The starting design was a 65-residue minibinder modelled against inosine-5'-monophosphate dehydrogenase, an enzyme of guanine nucleotide synthesis.

Target sequence: MKKERKTARQILSDKPRAVIAVGPDDSVLAALALMADKDISTVLVMQGDRLAGIVSQRDYARKVELAGRNAGETRIREIMTTLVVCVSPEHTCEQCLALMHARRIRHLPVLESDRVVGVLSSHDVLEELFREDEHLIRDLEHDMLNLTIDTGGCY

Starting binder: MLEELHRLMKRRYPNAVLNFMPGEIDRALNYPDLDKPRPLRRSELTPEERRVYDETQRAFDEILQ

Computed backbone of the complex, before any changes:
Amino acid sequence: MKKERKTARQILSDKPRAVIAVGPDDSVLAALALMADKDISTVLVMQGDRLAGIVSQRDYARKVELAGRNAGETRIREIMTTLVVCVSPEHTCEQCLALMHARRIRHLPVLESDRVVGVLSSHDVLEELFREDEHLIRDLEHDMLNLTIDTGGCY
Amino acid sequence: MLEELHRLMKRRYPNAVLNFMPGEIDRALNYPDLDKPRPLRRSELTPEERRVYDETQRAFDEILQ
Repeated sequence: MKKERKTARQILSDKPRAVIAVGPDDSVLAALALMADKDISTVLVMQGDRLAGIVSQRDYARKVELAGRNAGETRIREIMTTLVVCVSPEHTCEQCLALMHARRIRHLPVLESDRVVGVLSSHDVLEELFREDEHLIRDLEHDMLNLTIDTGGCY
Repeated sequence: MLEELHRLMKRRYPNAVLNFMPGEIDRALNYPDLDKPRPLRRSELTPEERRVYDETQRAFDEILQ
């Protein structure tokens, strides 16, 4: 029997943060400026309160800079990721982590009734899991400090 | 499978956004018209789209079990 684990709703409630987003018809340059201002590398793309996609500095590097395009003249809809795995507020931390691992993603938008209510990072989910397992956290701190999402298990 | 679903949806809606939520069996999240965004419900899928949608949901259920 598992302990009651926090859900996406509970994690977001413990760490209230404004959702940082751009529109699909904003320029890529505007997204870069927002990322720099907020010191983040990924923002949601929203049409009203609905999720239209995700865009990252990696998208800029690959789809704009390396493609020889101009960030000020390229719209976000032209480079954004439009296939997005999301969770509900009722998904647990363990479920969120399993999705992140299986799909190799670092952010999960949280949708309720088709509206964005928040975003979970892999850091948010891992912090909650380690807090709920204090004994495991102490053992990991002694044995391994560089857990990575892309590598095999650590103890 | 998720990528296959996205590809199938884009045949009918070239600008489709697929916001996939594991466990929400009664609808697919899709905005076939970004000017009037709405989720596309499972009942609005073609038989081929629905079959791939259901297979995708089952695969994600295994990830989440």

The binder's first strand paired with the target's edge, Leu18 and Phe20 making backbone hydrogen bonds to target Thr82, Val84 and Cys86. Its first helix rested Leu2 and His6 against target Leu83 and joined Glu3 to target Arg103 by a salt bridge. Its second helix laid Phe60, Ile63 and Leu64 over the target helix running from Gln95 to Arg103. Binder Arg27 formed another salt bridge with target Asp114.

All structures and outcomes here were computed, with binding judged by scoring predicted interfaces, and nothing was measured. Each candidate carried mutations in the binder and was compared with the template, the best design up to that point.

## Candidate 1

H6L, N19V and M21P together scored far below the template. Leu6 still touched target Leu83 but lost histidine's hydrogen bond to Thr82. Val19 could not make asparagine's hydrogen bond to the backbone of target Leu51. Met21 had covered target Val87, Ser88 and Leu111, whereas the short proline ring only grazed Cys86. The salt bridge to target Asp114 also disappeared, so several losses may have added up.

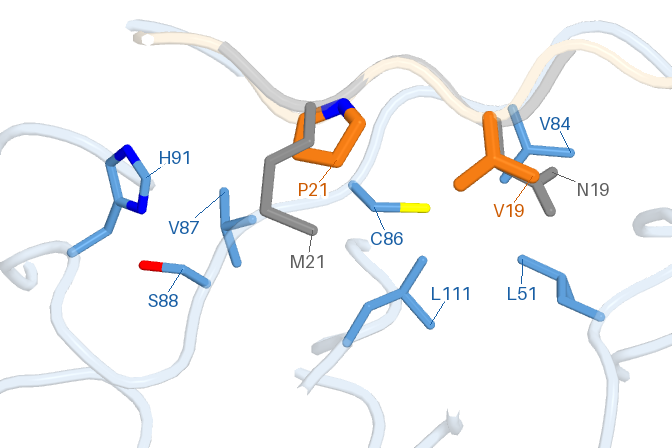
N19V and M21P near target Leu51, Cys86, Val87, Ser88 and Leu111, with old side chains gray, new ones orange and target residues blue. Here and below, any dashes link polar atoms that lie close in one sampled model; the discussion ignores those that don't recur across predictions.

## Candidate 2

The calculation strongly disfavored L18I, P22L and I63M, and gave no reliable binding pose. Leu18 had paired with the target strand, Pro22 had met target His91 and Leu99, and Ile63 had covered target Ala98 and Ala102. All three replacements were hydrophobic, suggesting that shape mattered as well as nonpolar character.

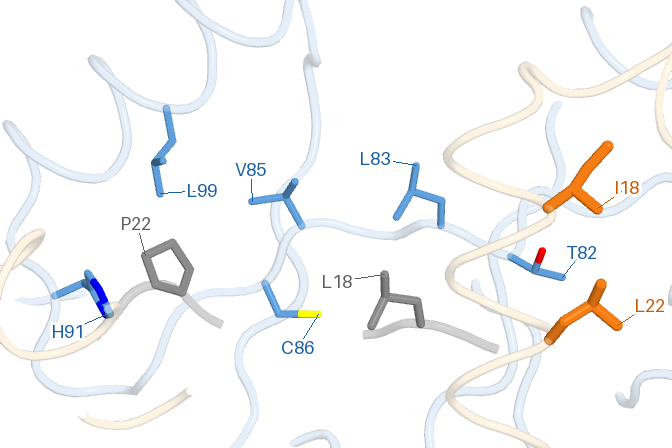
P22L and L18I, overlaid on the template's pose, near target Thr82, Leu83, His91 and Leu99.

## Candidate 3

With L29I and P39R, the score was essentially unchanged, and the template was kept. Position 29 made no lasting target contact with either side chain. Pro39 had only brushed target Arg50 and Asp114, while Arg39 formed a salt bridge with Asp114. The charges were complementary, but an exposed ion pair may gain little because it competes with water.

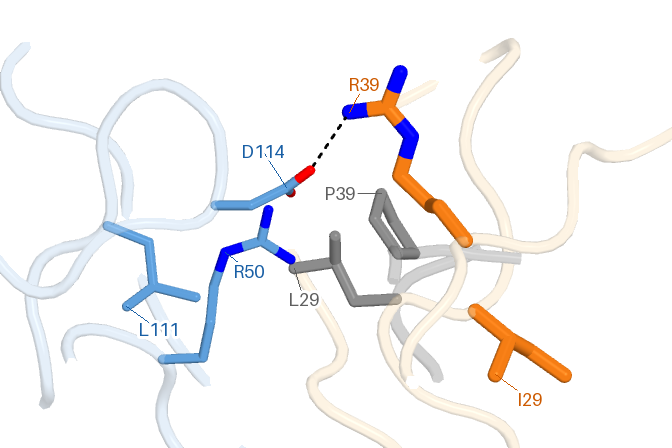
P39R and L29I beside target Arg50, Leu111 and Asp114.

## Candidate 4

A candidate bearing L18A, L34Y and L64P was far inferior by the score and had no dependable pose. Alanine removed most of the side chain that had lain on target Leu83. Tyrosine added bulk where Leu34 had met target Ala52, and proline could have distorted the helix end facing target Gln95 and Leu99.

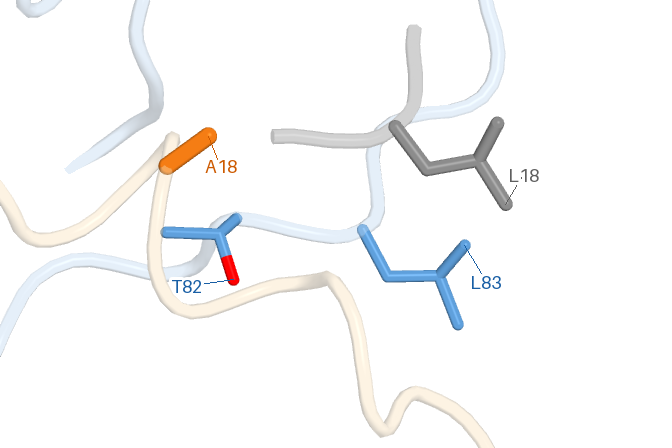
L18A, overlaid on the template's pose, beside target Thr82 and Leu83.

## Candidate 5

L18V, F20E and L34K scored far below the template, with the binder's placement left uncertain. Both residues that paired with the target backbone had changed, and lysine brought a charge to the position facing target Ala52. Losing so much hydrophobic material may have unsettled the fold as well as the interface.

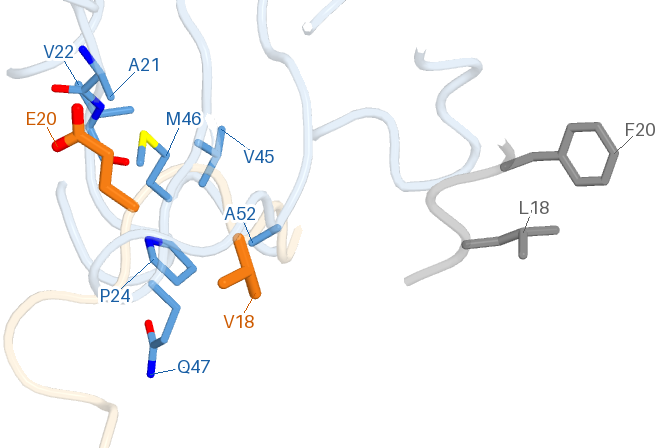
L18V and F20E, overlaid on the template's pose, with target Pro24, Gln47 and Ala52 among the residues drawn.

## Candidate 6

The pair H6Q and R38D was heavily disfavored by the calculation, which found no convincing pose. Glutamine could still form hydrogen bonds but lacked the ring that had rested on target Thr82 and Leu83. Arg38 had no regular target contact, so any effect of reversing its charge may have been indirect.

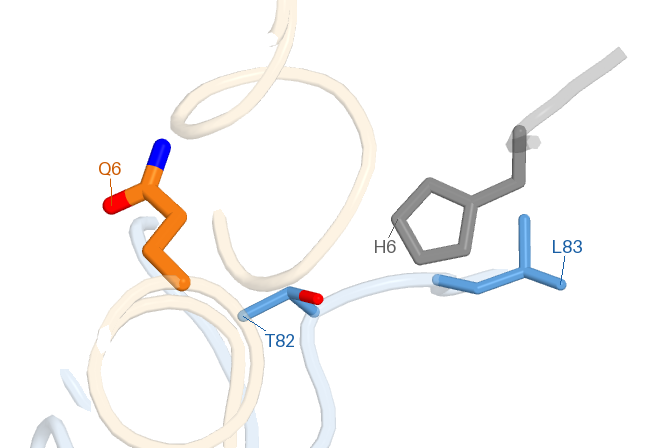
H6Q, overlaid on the template's pose, beside target Thr82 and Leu83.

## Candidate 7

K10Q with L64F proved far inferior by the score, and the complex was not predicted with confidence. Lys10 had scarcely reached target Thr82, whereas Leu64 had nestled against target Gln95 and Leu99. A rigid ring may have fitted poorly there, although the two mutations were not separated.

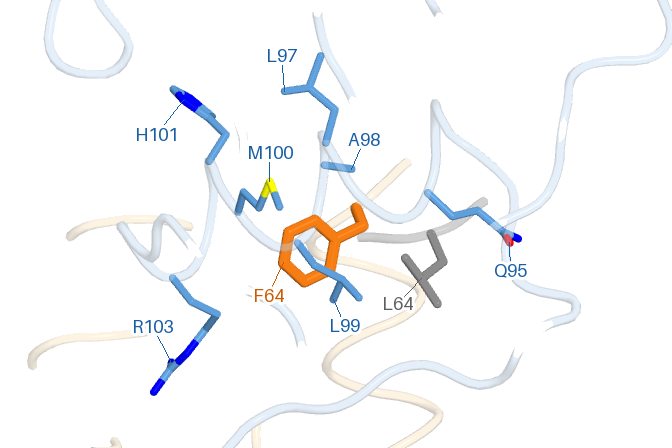
L64F, overlaid on the template's pose, near target Gln95, Ala98 and Leu99.

## Candidate 8

Combining L2K, L34Y and L64F gave a score far below the template's and no settled pose. A charged residue replaced the leucine on target Leu83, and aromatic rings replaced those on target Ala52 and Leu99. Tyr34 and Phe64 had each now appeared in two low-scoring candidates, always alongside other mutations.

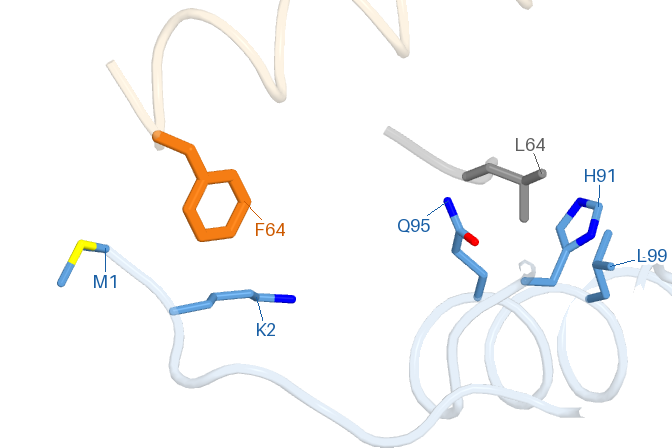
L64F, overlaid on the template's pose, near target His91, Gln95 and Leu99.

## Candidate 9

L18K, P39A and F60E were strongly disfavored, and no trustworthy pose emerged. Pro39 had contributed little contact, but Leu18 had covered target Leu83, and Phe60 had spanned target Val85, Leu99 and Arg103. Charges on these largely nonpolar surfaces were probably costly, even with a glutamate near the target's arginine.

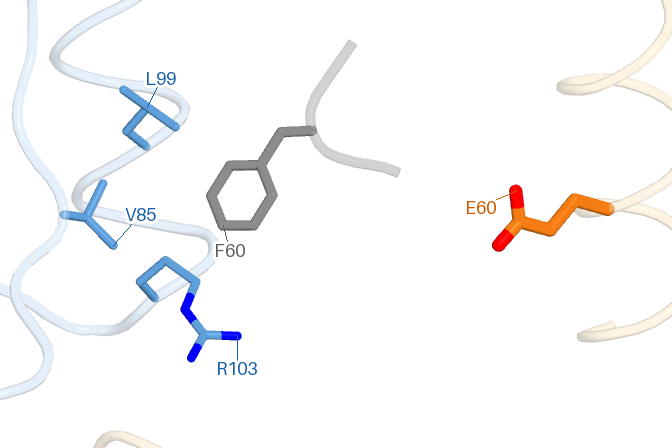
F60E, overlaid on the template's pose, near target Val85, Leu99 and Arg103.

## Candidate 10

The score for V17T, M21W and F60W fell far below the template's, and the pose was unresolved. Threonine added a hydroxyl where Val17 had met target Ala52 and Thr82. The tryptophans may have been too large for the spaces beside target Leu111 and Leu99 that Met21 and Phe60 had filled.

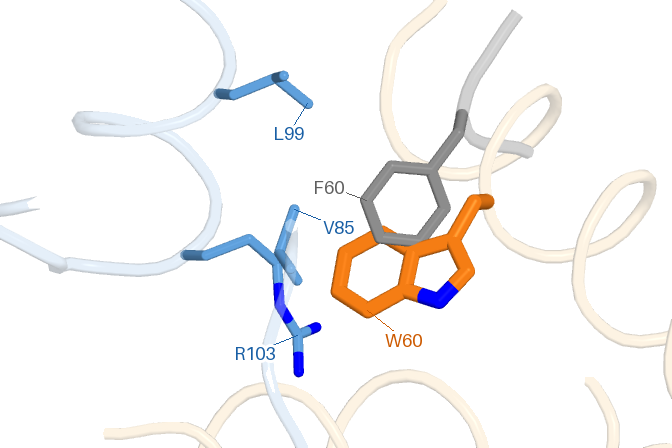
F60W, overlaid on the template's pose, near target Val85, Leu99 and Arg103.

## Candidate 11

E3D, A16E and F60L made the design far inferior by the score, without a reliable pose. Aspartate shortened the side chain that had reached target Arg103, and Glu16 put a charge near target Thr82. Leucine kept position 60 hydrophobic but offered less surface than phenylalanine. Any of these could have contributed.

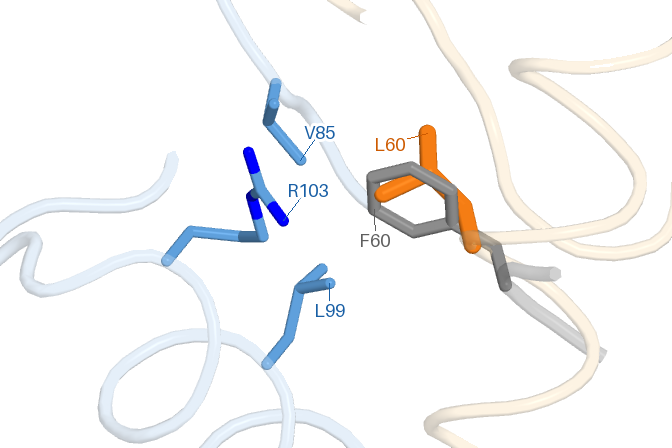
F60L with target Val85, Leu99 and Arg103.

## Candidate 12

The calculation strongly disfavored L18M, F20I and P22Y, again yielding no firm placement. These mutations altered both residues paired with the target strand and removed the proline beside target His91 and Leu99. Backbone hydrogen bonds need no particular side chain, so the original residues may have served to hold this segment in shape.

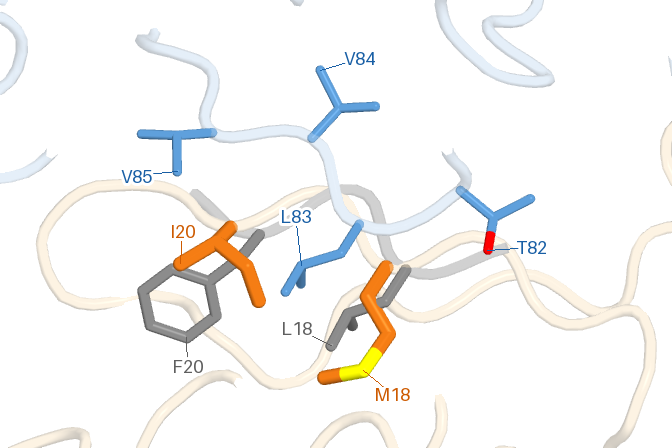
L18M and F20I along target Thr82, Leu83, Val84 and Val85.

## Candidate 13

H6F and L40I scored above the template, and this candidate replaced it. Phe6 gave up histidine's hydrogen bond but kept a ring against target Thr82 and Leu83, and a less polar ring plausibly suited that surface. The gain came despite binder Pro22 losing its hydrogen bond to target His91. Position 40 stayed clear of the target, though an indirect contribution could not be excluded.

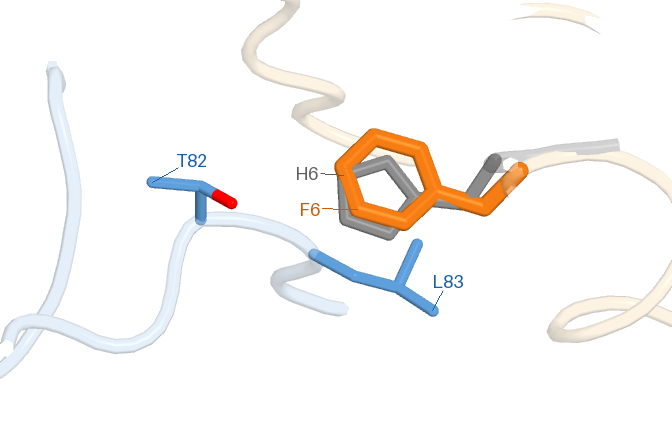
H6F against target Thr82 and Leu83.

## Candidate 14

Adding L5F, A28V and P39R was favored by the calculation, and all three passed into the template. Arg39 gained a salt bridge to target Asp114, while positions 5 and 28 made no consistent target contact before or after. Since the same bridge had brought no gain in candidate 3, the larger hydrophobic residues may have helped within the binder.

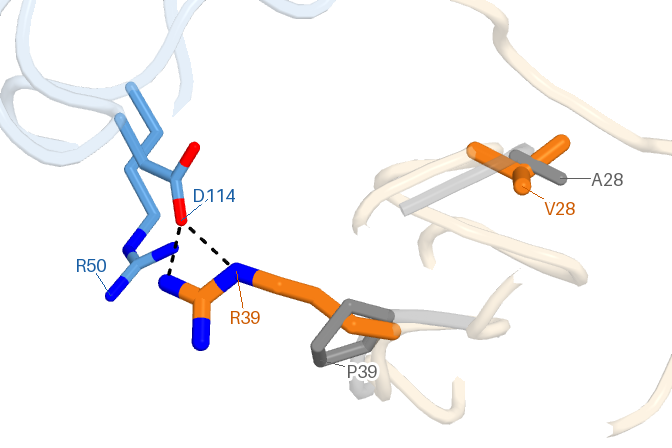
P39R and A28V near target Arg50 and Asp114.

## Candidate 15

The candidate with I25P, L29I and N30F was superior by the score and became the template. Ile29 now touched target Asp114, while positions 25 and 30 remained off the interface. Binder Pro22 regained its hydrogen bond to target His91 and took over contact with Val85 from binder Phe60. Binder Glu24 gained a hydrogen bond to target Ser88. These shifts suggested a better-positioned loop, perhaps stiffened by proline.

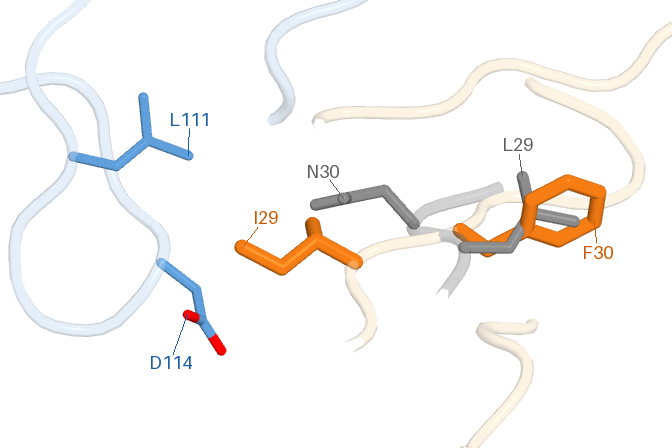
L29I and N30F near target Leu111 and Asp114.

## Candidate 16

F6Y and L64S together scored below the template. Tyr6 kept the ring's contacts and added a hydrogen bond to target Thr82. Ser64 still touched target Gln95 but lost leucine's backbone hydrogen bond to it and its packing against Leu99. Binder Glu24 also parted from target Ser88. The new polar contact apparently did not offset these losses.

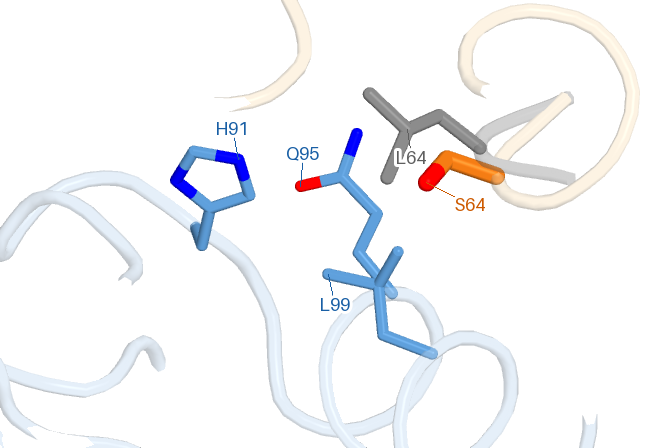
L64S near target His91, Gln95 and Leu99.

## Candidate 17

By the score, E3Y, F20K and I63T were far inferior. Tyr3 lost the salt bridge to target Arg103 and only skimmed Leu83. The smaller Thr63 still met target Ala98 and Leu99 but no longer Ala102. Lys20 preserved the backbone pairing, yet binder Asn19 and Glu24 lost their hydrogen bonds to the target, suggesting a disturbance around the strand.

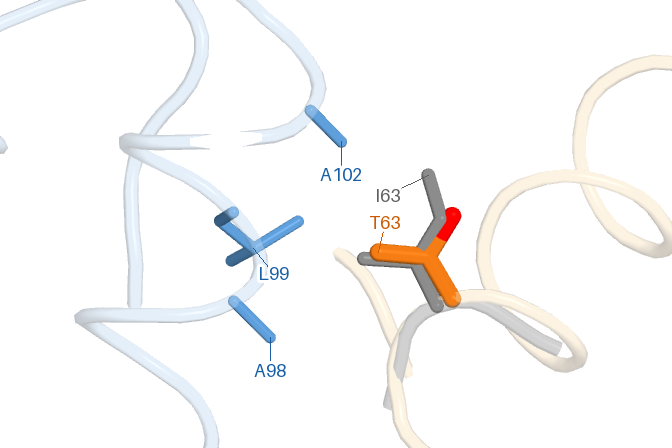
I63T against target Ala98, Leu99 and Ala102.

## Candidate 18

L2V with F20V scored far below the template. Val2 still touched target Leu83, and Val20 kept both backbone partners while adding contact with target Val85. Binder Glu24 and Lys36 lost hydrogen bonds to target Ser88 and Arg50, respectively. The local contacts did not explain so large a drop, but Phe20 may have been supporting the binder's own core.

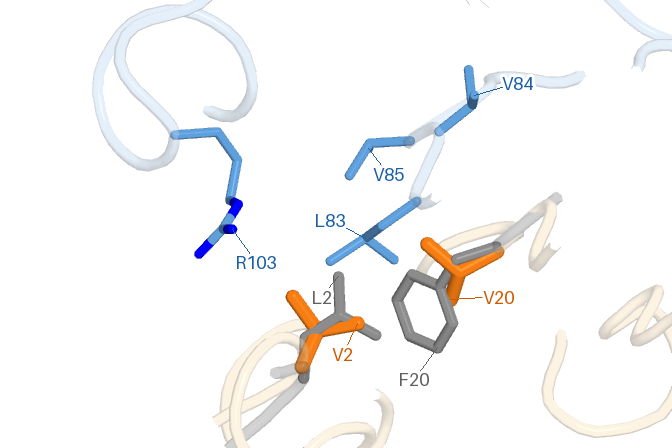
F20V and L2V near target Leu83, Val84, Val85 and Arg103.

## Candidate 19

L2S, R27N and L34I scored about level with the template and were not adopted. Ser2 still touched target Leu83, and Asn27 replaced the salt bridge to target Asp114 with a hydrogen bond. Ile34 kept target Gln47 and Ala52, lost Pro24, and took over a backbone hydrogen bond to Arg50 from binder Lys36. Preserving most partners may explain this tolerance.

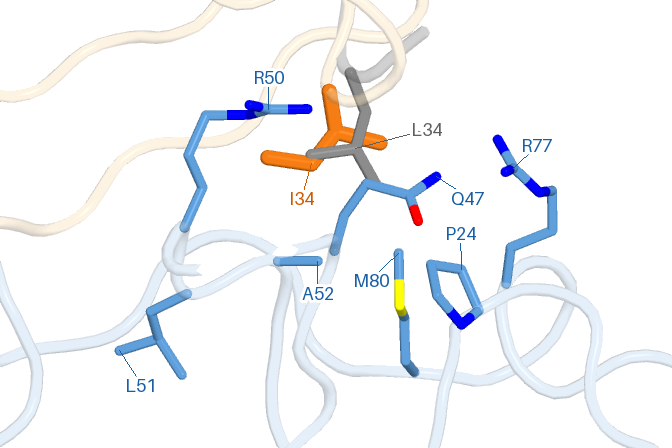
L34I among target Pro24, Gln47, Arg50 and Ala52.

## The resulting design

Candidate 15 was the best overall, scoring far above the starting design with a confidently predicted interface. It carried L5F, H6F, I25P, A28V, L29I, N30F, P39R and L40I.

Final binder: MLEEFFRLMKRRYPNAVLNFMPGEPDRVIFYPDLDKPRRIRRSELTPEERRVYDETQRAFDEILQ

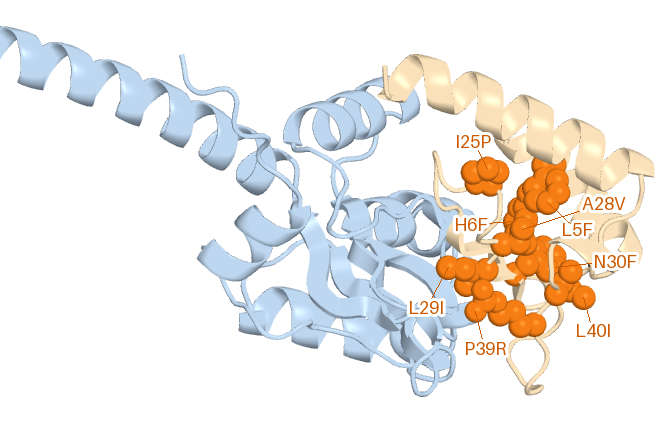
The final complex, with the target pale blue, the binder pale orange and side chains that differ from the start as orange spheres.

Because mutations came in groups, preferences at single positions remained inferences. The predictions favored a binder strand paired with target Thr82, Val84 and Cys86, with Val17, Leu18, Asn19, Phe20, Met21 and Pro22 intact. This segment supplied hydrophobic side chains and an amide that reached the backbone of target Leu51. Every candidate that altered it scored far lower, even with the backbone pairing preserved.

On either side, the predictions favored nonpolar packing: a phenylalanine ring at binder position 6 over target Thr82 and Leu83, and binder Phe60, Ile63 and Leu64 over the helix around target Leu99. Charged, shortened or bulkier replacements on the binder's second helix appeared only in disfavored candidates and were best avoided.

At the rim, the favored design paired binder Glu3 with target Arg103, binder Arg27 and Arg39 with target Asp114, and binder Asp35 with target Arg77. Positions 2, 27 and 34 tolerated some variation, and an extra salt bridge did not ensure a gain. The predicted improvements all left the central strand and second helix unchanged, and most of their mutations lay outside direct contact with the target.